# A nanobody against a DUF222 protein, replacement by replacement

We started from a nanobody set against the helices of a DUF222 domain-containing protein from Tessaracoccus sp. SD287. Every structure was generated by a model, and every effect on binding was predicted from those structures, not measured.

The target: MDRVDRWIHRTEQAGQLAGQLAQVQAELVALTAELLGDGGWAGDGVRSPAHWLQVYTGLSPAQATHLVHVAERVEGLAPVVAMMGQGRLTLDQAAPIAAHVPDHAVAEVADLAERATVTQLRRVT

The starting nanobody: EVQLVESGGGVVQPGGSLRLSCVASRISLGGFSRAWYRQTPGNQRDWLATILGSSFTFYADSVKGRFTVSRDNAKNTVYLQMNSLRPEDTALYYCRDGIGNYWGQGTLVTVSS

Backbone model:
């Protein structure tokens, strides 16, 4: 396998793995939204929903906070969460939309975000 | 290993209804998502609907209000209720596991006068 073929194979594999990662992150968004809705995170010295996530998933504080931000708006962010479940947006792409974009603009910004890096998205939103 | 089997396809007149089923073997549905796609010849598979967690459902604009996705975790089954069917809904319908890269074989829906 020459250098070009190896590069093509690795870029395809990276895309497939990133898609699966996004799908798992969508499942975590749903789990988090359920915890928020029923208060299931509270207890045993847990200080917040984000803290619950850190304790039981080992995610970083930043990733846990990103999950909570998306989950708090799961219905208003429906286009974003649907795209995550399709493997088209990662949590890092979704988090700026959750933080800055009003519900009526979410679908349009989500389409833009699929083609942009996280850095570009933060400058646009 | 993981197998998804779609069923319930058939021939129906415009305005009719069908209910598709997607049964998973060897994996509990649990809280994991399941999605429906459809494909016409020469085109990519189009996403239609997703059920995520216990109650979060998402729909493509083309089917919103006509199609409903639901789940029965005891039967490891996800359903797609299709109402007000149109000729453009004619396609091979696929179920996809939300975490893995598993697809069913598809079930054919034909909407024709």
């Amino acid at each position: 396998m020459d250098r070009v073929d190896r590069w093509i194979h690795r870029t395809e594999q990276a895309g497939q793995l990133a898609g699966q990662l996004a799908q798992v992150q969508a499942e975590l968004v749903a789990l988090t939204a359920e915890l928020l809705g029923d208060g299931g995170w509270a207890g045993d010295g847990v200080r917040s929903p984000a803290h619950w996530l850190q304790v039981y998933t080992g995610l970083s504080p930043a990733q846990a906070t990103h999950l909570v931000h998306v989950a708090e708006r799961v219905e208003g962010l429906a286009p974003v969460v649907a795209m995550m479940g399709q493997g088209r947006l990662t949590l890092d792409q979704a988090a700026p939309i959750a933080a800055h974009v009003p519900d009526h603009a979410v679908a349009e910004v989500a389409d833009l975000a699929e083609r942009a890096t996280v850095t570009q998205l933060r400058r646009v939103t | 290993e993981v197998q998804l089997v779609e069923s319930g396809g058939g021939v129906v007149q415009p305005g009719g209804s069908l209910r598709l089923s997607c049964v998973a073997s060897r994996i509990s549905l649990g809280g994991f998502s399941r999605a429906w796609y459809r494909q016409t010849p020469g085109n990519q598979r189009d996403w239609l609907a997703t059920i995520l967690g216990s109650s979060f459902t998402f729909y493509a604009d083309s089917v919103k209000g006509r199609f409903t996705v639901s789940r029965d975790n005891a039967k490891n089954t996800v359903y797609l209720q299709m109402n007000s069917l149109r000729p453009e809904d004619t396609a091979l319908y696929y179920c996809r596991d939300g975490i893995g890269n598993y697809w069913g074989q598809g079930t054919l829906v034909t909407v024709s006068s």

Numbering runs sequentially along each chain, without antibody conventions. The binder's CDR1 and CDR3 loops met target Glu27. CDR2 lay across a largely nonpolar surface, including target Ala26, Ala30, Val74, Ala78 and Val81, and hydrogen-bonded to Glu34. Framework Trp47 rested on target Ala82 and Gln86.

Each design made replacements in the nanobody and was compared with the reference, the best design so far.

## 1. Positions 52 and 56

We began with phenylalanine in place of Leu52 and leucine in place of Phe56, both in CDR2. By the model, this design was more likely to bind, and it became the reference.

Phe52 kept leucine's contacts with target Ala26, Glu27 and Ala30 and also reached Val81. Leu56 held target Ala30 and Val74 but gave up Ala33, and binder Ser54 lost its hydrogen bonds to Glu34. Better nonpolar packing may have outweighed those losses.

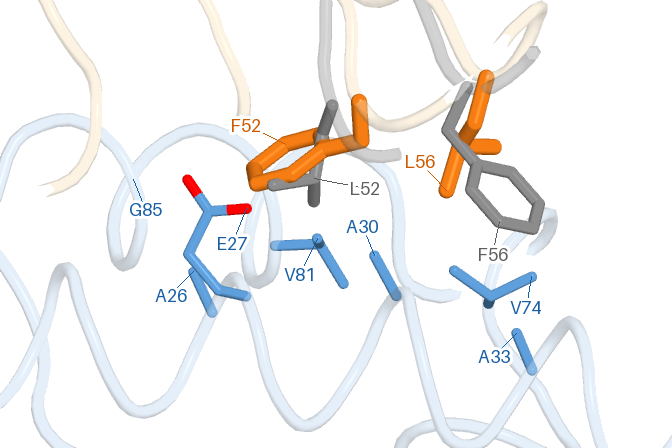
Phe52 and Leu56 near target Ala26, Ala30, Val74 and Val81, with old side chains gray, new ones orange and target residues blue. In every panel, a dashed line is a polar contact in that particular model; the description keeps to bonds found in a majority of the models.

## 2. Positions 32 and 33

With tyrosine in place of Phe32 and arginine in place of Ser33, the model found binding far less likely.

These CDR1 residues had held target Glu27, Phe32 by packing and Ser33 by hydrogen bonds. Now no reliable pose emerged, leaving no new contacts to interpret. Arginine can pair with glutamate, but perhaps lacked room here.

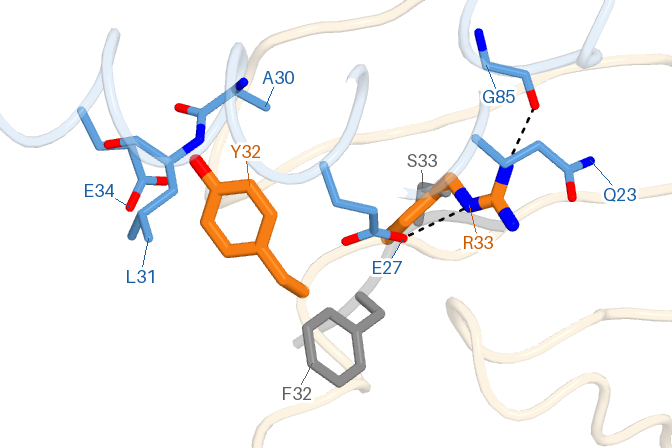
Tyr32 and Arg33 near target Gln23, Glu27 and Ala30.

## 3. Positions 33, 58 and 96

Next came glycine in place of Ser33, tyrosine in place of Phe58 and isoleucine in place of Arg96. Predicted binding became more likely, and all three were carried into the new reference.

Gly33 lost serine's side-chain hydrogen bond to target Glu27 but kept the backbone one. In CDR2, Tyr58 preserved the packing on target Ala78, Val81 and Ala82 and added a hydrogen bond to Val74's backbone. In CDR3, Arg96 had only grazed target Gln23, and Ile96 made no lasting contact. The new bond plausibly helped, though its contribution was not isolated.

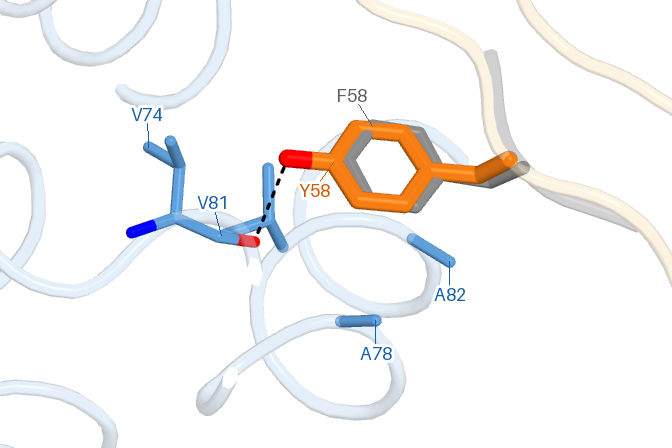
Tyrosine in place of Phe58, beside target Val74, Ala78, Val81 and Ala82.

## 4. Positions 56 and 98

Arginine in place of Leu56, with serine in place of Gly98, made the design much less likely to bind in the model.

The pose became uncertain. Leu56 had covered target Ala30 and Val74, which offer nothing to balance a charge. Gly98, in CDR3, had brushed target Gln23 and Glu27, perhaps with little space to spare.

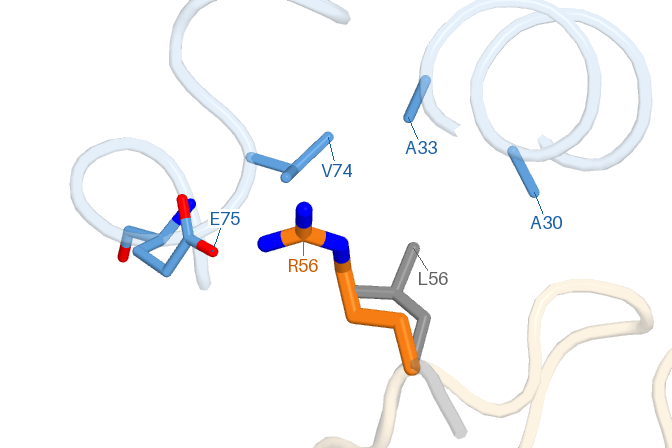
Arginine in place of Leu56, laid onto the earlier pose near target Ala30 and Val74.

## 5. Positions 33 and 96

We then had asparagine in place of Gly33 and proline in place of Ile96. The modelled likelihood of binding fell sharply.

No dependable placement remained. Asparagine may have crowded the backbone's approach to target Glu27. Ile96 had no stable target contact to lose, but proline could have distorted the base of CDR3.

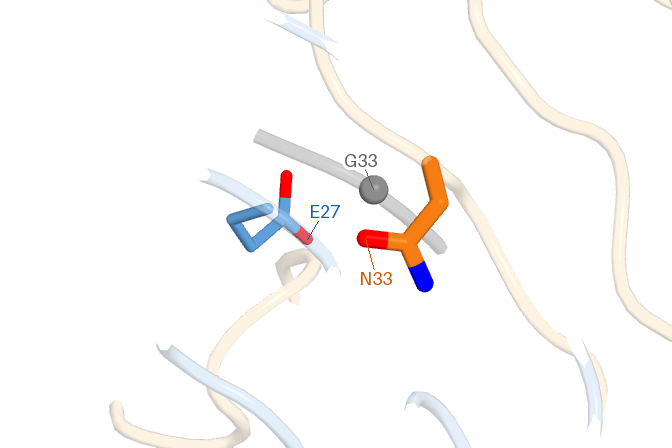
Asparagine in place of Gly33, beside target Glu27.

## 6. Positions 52 and 98

This design carried threonine in place of both Phe52 and Gly98. It was far less likely to bind, according to the model.

Its position was unresolved. Threonine probably covered less of target Ala26, Glu27 and Ala30 than the ring had, while adding branched bulk at binder position 98.

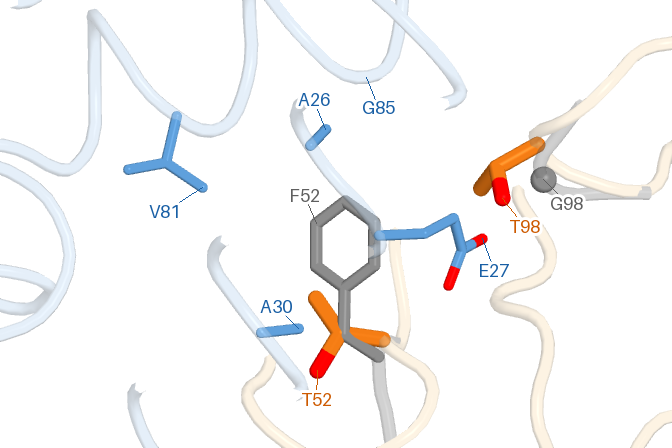
Thr52 and Thr98, laid onto the earlier pose near target Ala26, Glu27 and Ala30.

## 7. Positions 33 and 56

With phenylalanine in place of both Gly33 and Leu56, predicted binding became much less likely.

The model could not place the nanobody confidently. Phe56 had been accommodated at the start, so suspicion fell on a ring where Gly33's backbone had met target Glu27, though either replacement could have contributed.

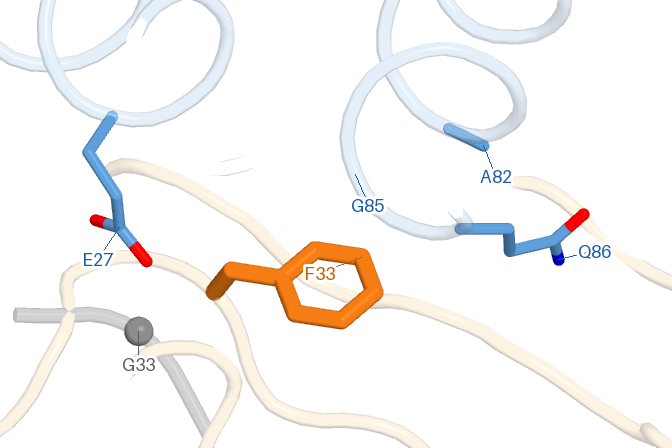
Phenylalanine in place of Gly33, near target Glu27, Ala82 and Gln86.

## 8. Positions 32, 56 and 98

Here we had leucine in place of Phe32, tyrosine in place of Leu56 and aspartate in place of Gly98. The model rated binding far less likely.

No clear pose survived. Aspartate may have been repelled by target Glu27, while the other replacements altered side chains that had packed on Glu27, Ala30 and Val74.

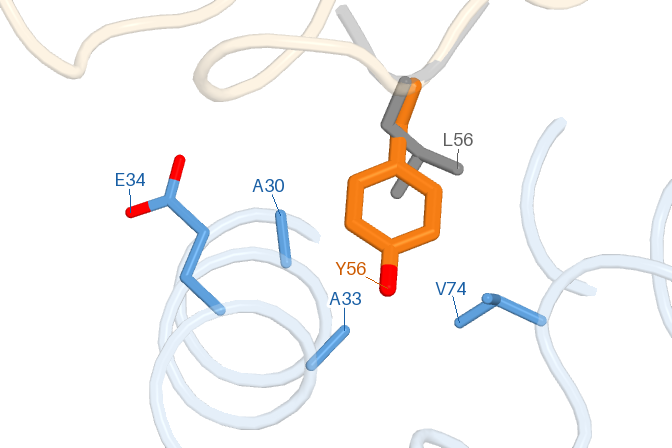
Tyrosine in place of Leu56, laid onto the earlier pose near target Ala30 and Val74.

## 9. Positions 52 and 99

Tyrosine in place of Phe52 and leucine in place of Ile99 left the design much less likely to bind, by the model.

Phe52 had rested on target Ala26, Glu27 and Ala30, and CDR3's Ile99 by now lay against target Val24. Those contacts did not explain why such conservative replacements left no trustworthy pose.

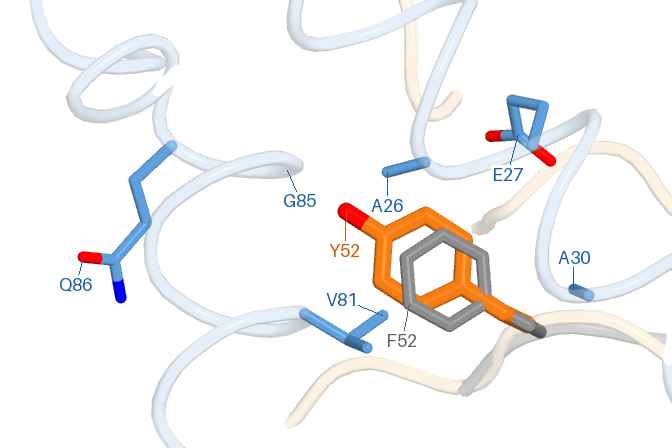
Tyrosine in place of Phe52, near target Ala26, Glu27, Ala30 and Val81.

## 10. Positions 54, 98 and 100

This design combined glycine in place of Ser54, alanine in place of Gly98 and aspartate in place of Gly100. Its predicted chance of binding dropped steeply.

The placement was uncertain, although all three had made only glancing contacts, Ser54 with target Glu34 and Gly100 with target Gln23 and Arg123. CDR3 may have depended on its glycines to bend.

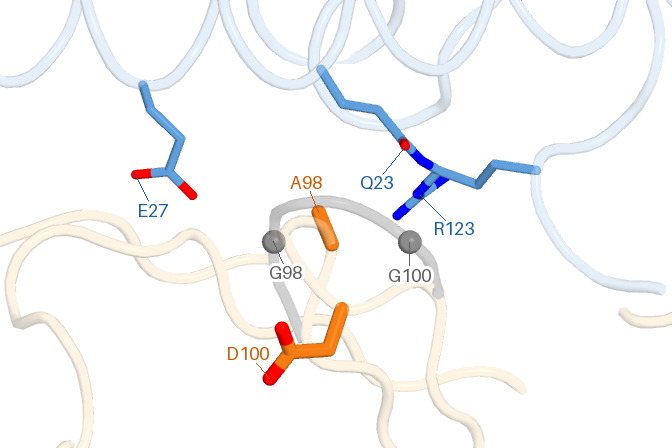
Ala98 and Asp100, laid onto the earlier pose near target Gln23, Glu27 and Arg123.

## 11. Positions 52 and 99

With arginine in place of Phe52 and serine in place of Ile99, binding was far less likely in the model.

No convincing complex formed. Both replacements put polar groups where hydrophobic ones had covered target Ala26, Ala30 and Val24, and nearby Glu27 apparently offered too little compensation.

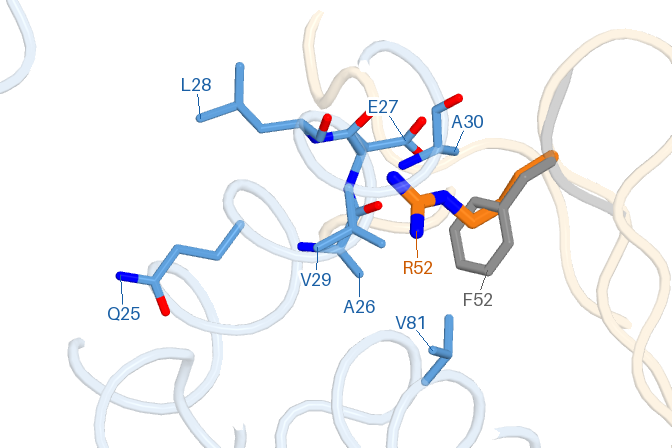
Arginine in place of Phe52, laid onto the earlier pose near target Ala26, Glu27 and Ala30.

## 12. Positions 32, 53 and 98

Next were methionine in place of Phe32, arginine in place of Gly53 and alanine in place of Gly98. The model judged this design much less likely to bind.

CDR2's Gly53 had skimmed target Glu34, but no reliable pose supported a salt bridge from arginine. Losing loop glycines, or the ring against target Glu27, could have been responsible.

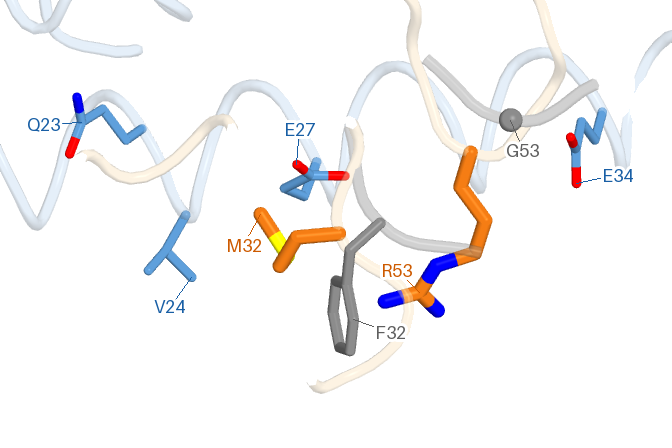
Arg53 and Met32, laid onto the earlier pose near target Glu27 and Glu34.

## 13. Positions 31 and 56

Proline in place of Gly31, with tryptophan in place of Leu56, greatly lowered the predicted likelihood of binding.

The arrangement became doubtful. Gly31 had lightly touched target Glu27, and proline may have constrained CDR1. Tryptophan may have been too large for leucine's seat on target Ala30 and Val74.

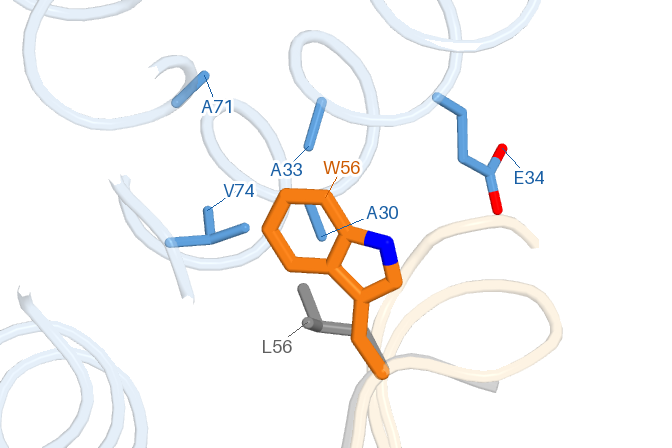
Tryptophan in place of Leu56, laid onto the earlier pose near target Ala30 and Val74.

## 14. Positions 56 and 96

We then had phenylalanine in place of Leu56 and valine in place of Ile96. By the model, binding was far less likely.

The contacts did not explain the loss of a credible pose: Phe56 had originally packed on target Ala30, Ala33 and Val74, and Ile96 had no regular partner. The ring's fit may have depended on its neighbours, including binder Phe52.

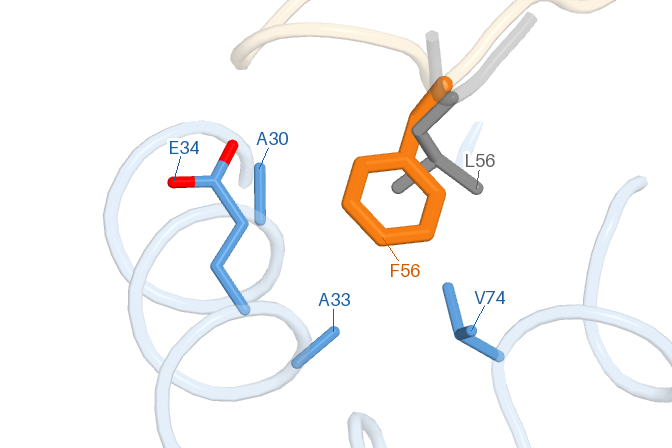
Phenylalanine in place of Leu56, near target Ala30, Ala33 and Val74.

## 15. Positions 52 and 98

With leucine in place of Phe52 and asparagine in place of Gly98, the design was predicted to be much less likely to bind.

It found no settled position. Leu52 had packed on target Ala26, Glu27 and Ala30 at the start, which suggested, without proving, that losing Gly98 mattered.

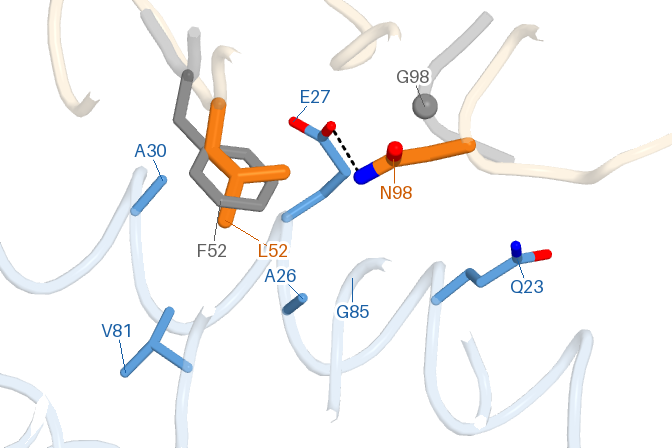
Leu52 and Asn98 near target Gln23, Ala26, Glu27 and Ala30.

## 16. Positions 32, 35 and 54

This design brought tyrosine in place of Phe32, lysine in place of Ala35 and isoleucine in place of Ser54. Binding became far less likely, the model predicted.

The pose was unreliable. Tyrosine altered the ring against target Glu27, and isoleucine put a nonpolar group near Glu34. CDR1's Ala35 had no persistent target contact, so lysine might have disturbed the nanobody itself.

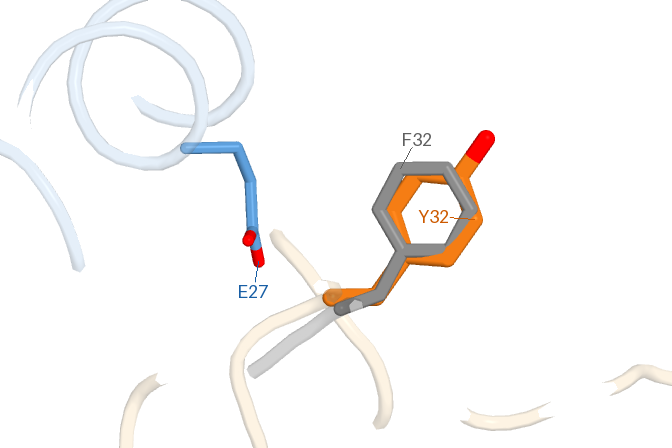
Tyrosine in place of Phe32, laid onto the earlier pose beside target Glu27.

## 17. Positions 54 and 58

Asparagine in place of Ser54 and leucine in place of Tyr58 made binding less likely, by the model.

The nanobody shifted. Asn54 packed on target Ala30 and hydrogen-bonded to its backbone. Leu58 touched target Val74, Glu75, Ala78 and Val81, but lost Ala82 and tyrosine's hydrogen bond.

Elsewhere, binder Trp47 traded Gln86 for Ala78, binder Tyr37 picked up Gln86, Phe52 regained Val81, and Leu56 left Val74. The new contacts apparently did not repay the loosened hold around target Val74.

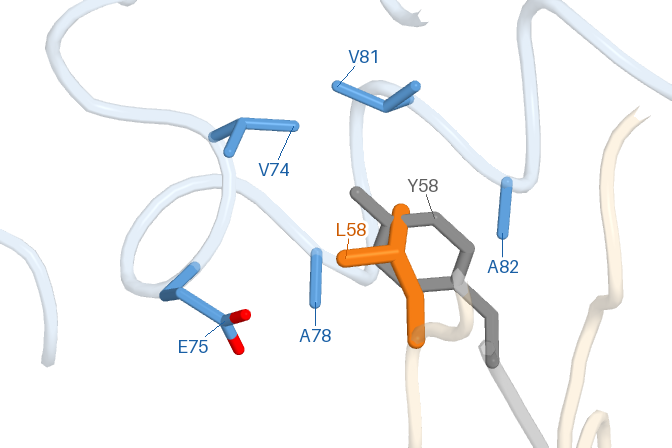
Leucine in place of Tyr58, near target Val74, Glu75, Ala78 and Val81.

## 18. Positions 52, 58 and 100

Here came isoleucine in place of Phe52, phenylalanine in place of Tyr58 and serine in place of Gly100. The modelled chance of binding was far lower.

No firm pose emerged. Phe58 lacked the hydroxyl that had reached target Val74, but earlier designs had held a pose without it. Reshaped packing on target Ala26 and Ala30, or a stiffer CDR3, probably contributed.

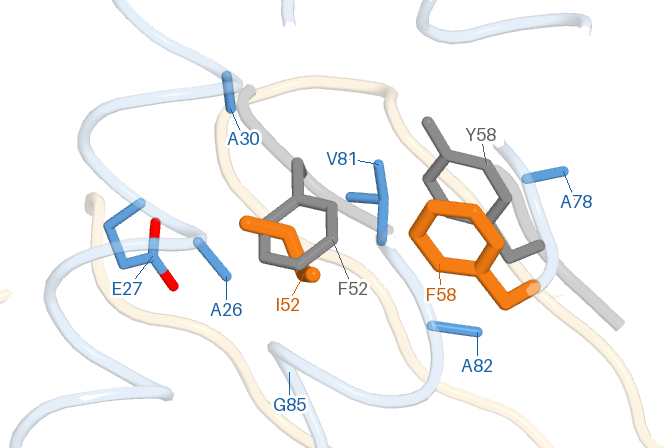
Ile52 and Phe58 near target Ala26, Ala30, Ala78 and Val81.

## 19. Positions 98 and 100

With arginine in place of Gly98 and threonine in place of Gly100, the model made binding much less likely.

The nanobody had no assured placement. With only these glycines replaced, at least one appeared important despite their faint contacts with target Gln23, Glu27 and Arg123, perhaps for flexibility or clearance.

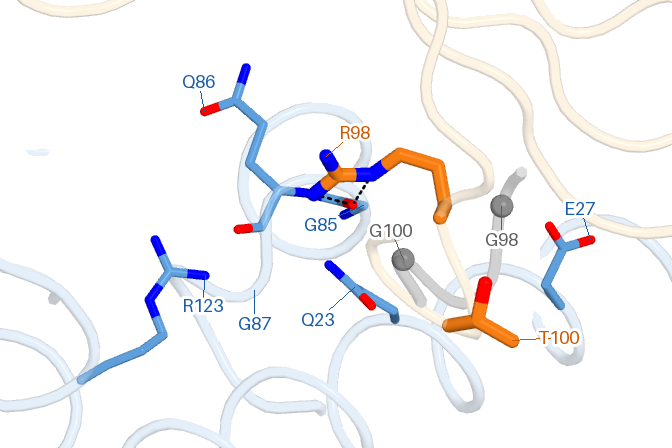
Arg98 and Thr100 near target Gln23, Glu27 and Arg123.

## What this target wants

Design 3 was the best overall, carrying Gly33, Phe52, Leu56, Tyr58 and Ile96. By the model it was far more likely to bind than the start, though its interface was only moderately confident.

Its sequence: EVQLVESGGGVVQPGGSLRLSCVASRISLGGFGRAWYRQTPGNQRDWLATIFGSSLTYYADSVKGRFTVSRDNAKNTVYLQMNSLRPEDTALYYCIDGIGNYWGQGTLVTVSS

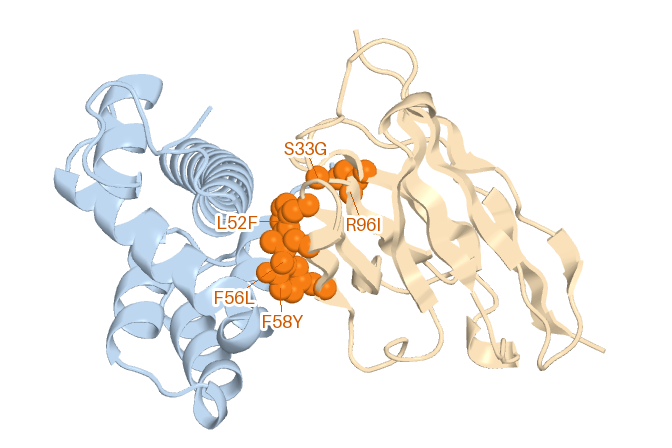
The final complex, with the target pale blue, the binder pale orange and side chains that differ from the start as orange spheres.

Because replacements always came together, preferences at single positions remain inferences. The predictions favored hydrophobic cover for the target's helices: Phe52 on Ala26, Glu27 and Ala30, Leu56 on Ala30 and Val74, and Tyr58 on Ala78, Val81 and Ala82, with its hydroxyl reaching Val74's backbone. Around these, binder Ile99 covered target Val24, framework Trp47 covered Ala82 and Gln86, and framework Trp103 covered Val124.

At target Glu27, they favored Phe32's ring and a backbone hydrogen bond from a small residue at binder position 33. They argued against bulk at 33, charge at 52 or 56, larger rings at 56 in this setting, and replacing the CDR3 glycines at 98 and 100.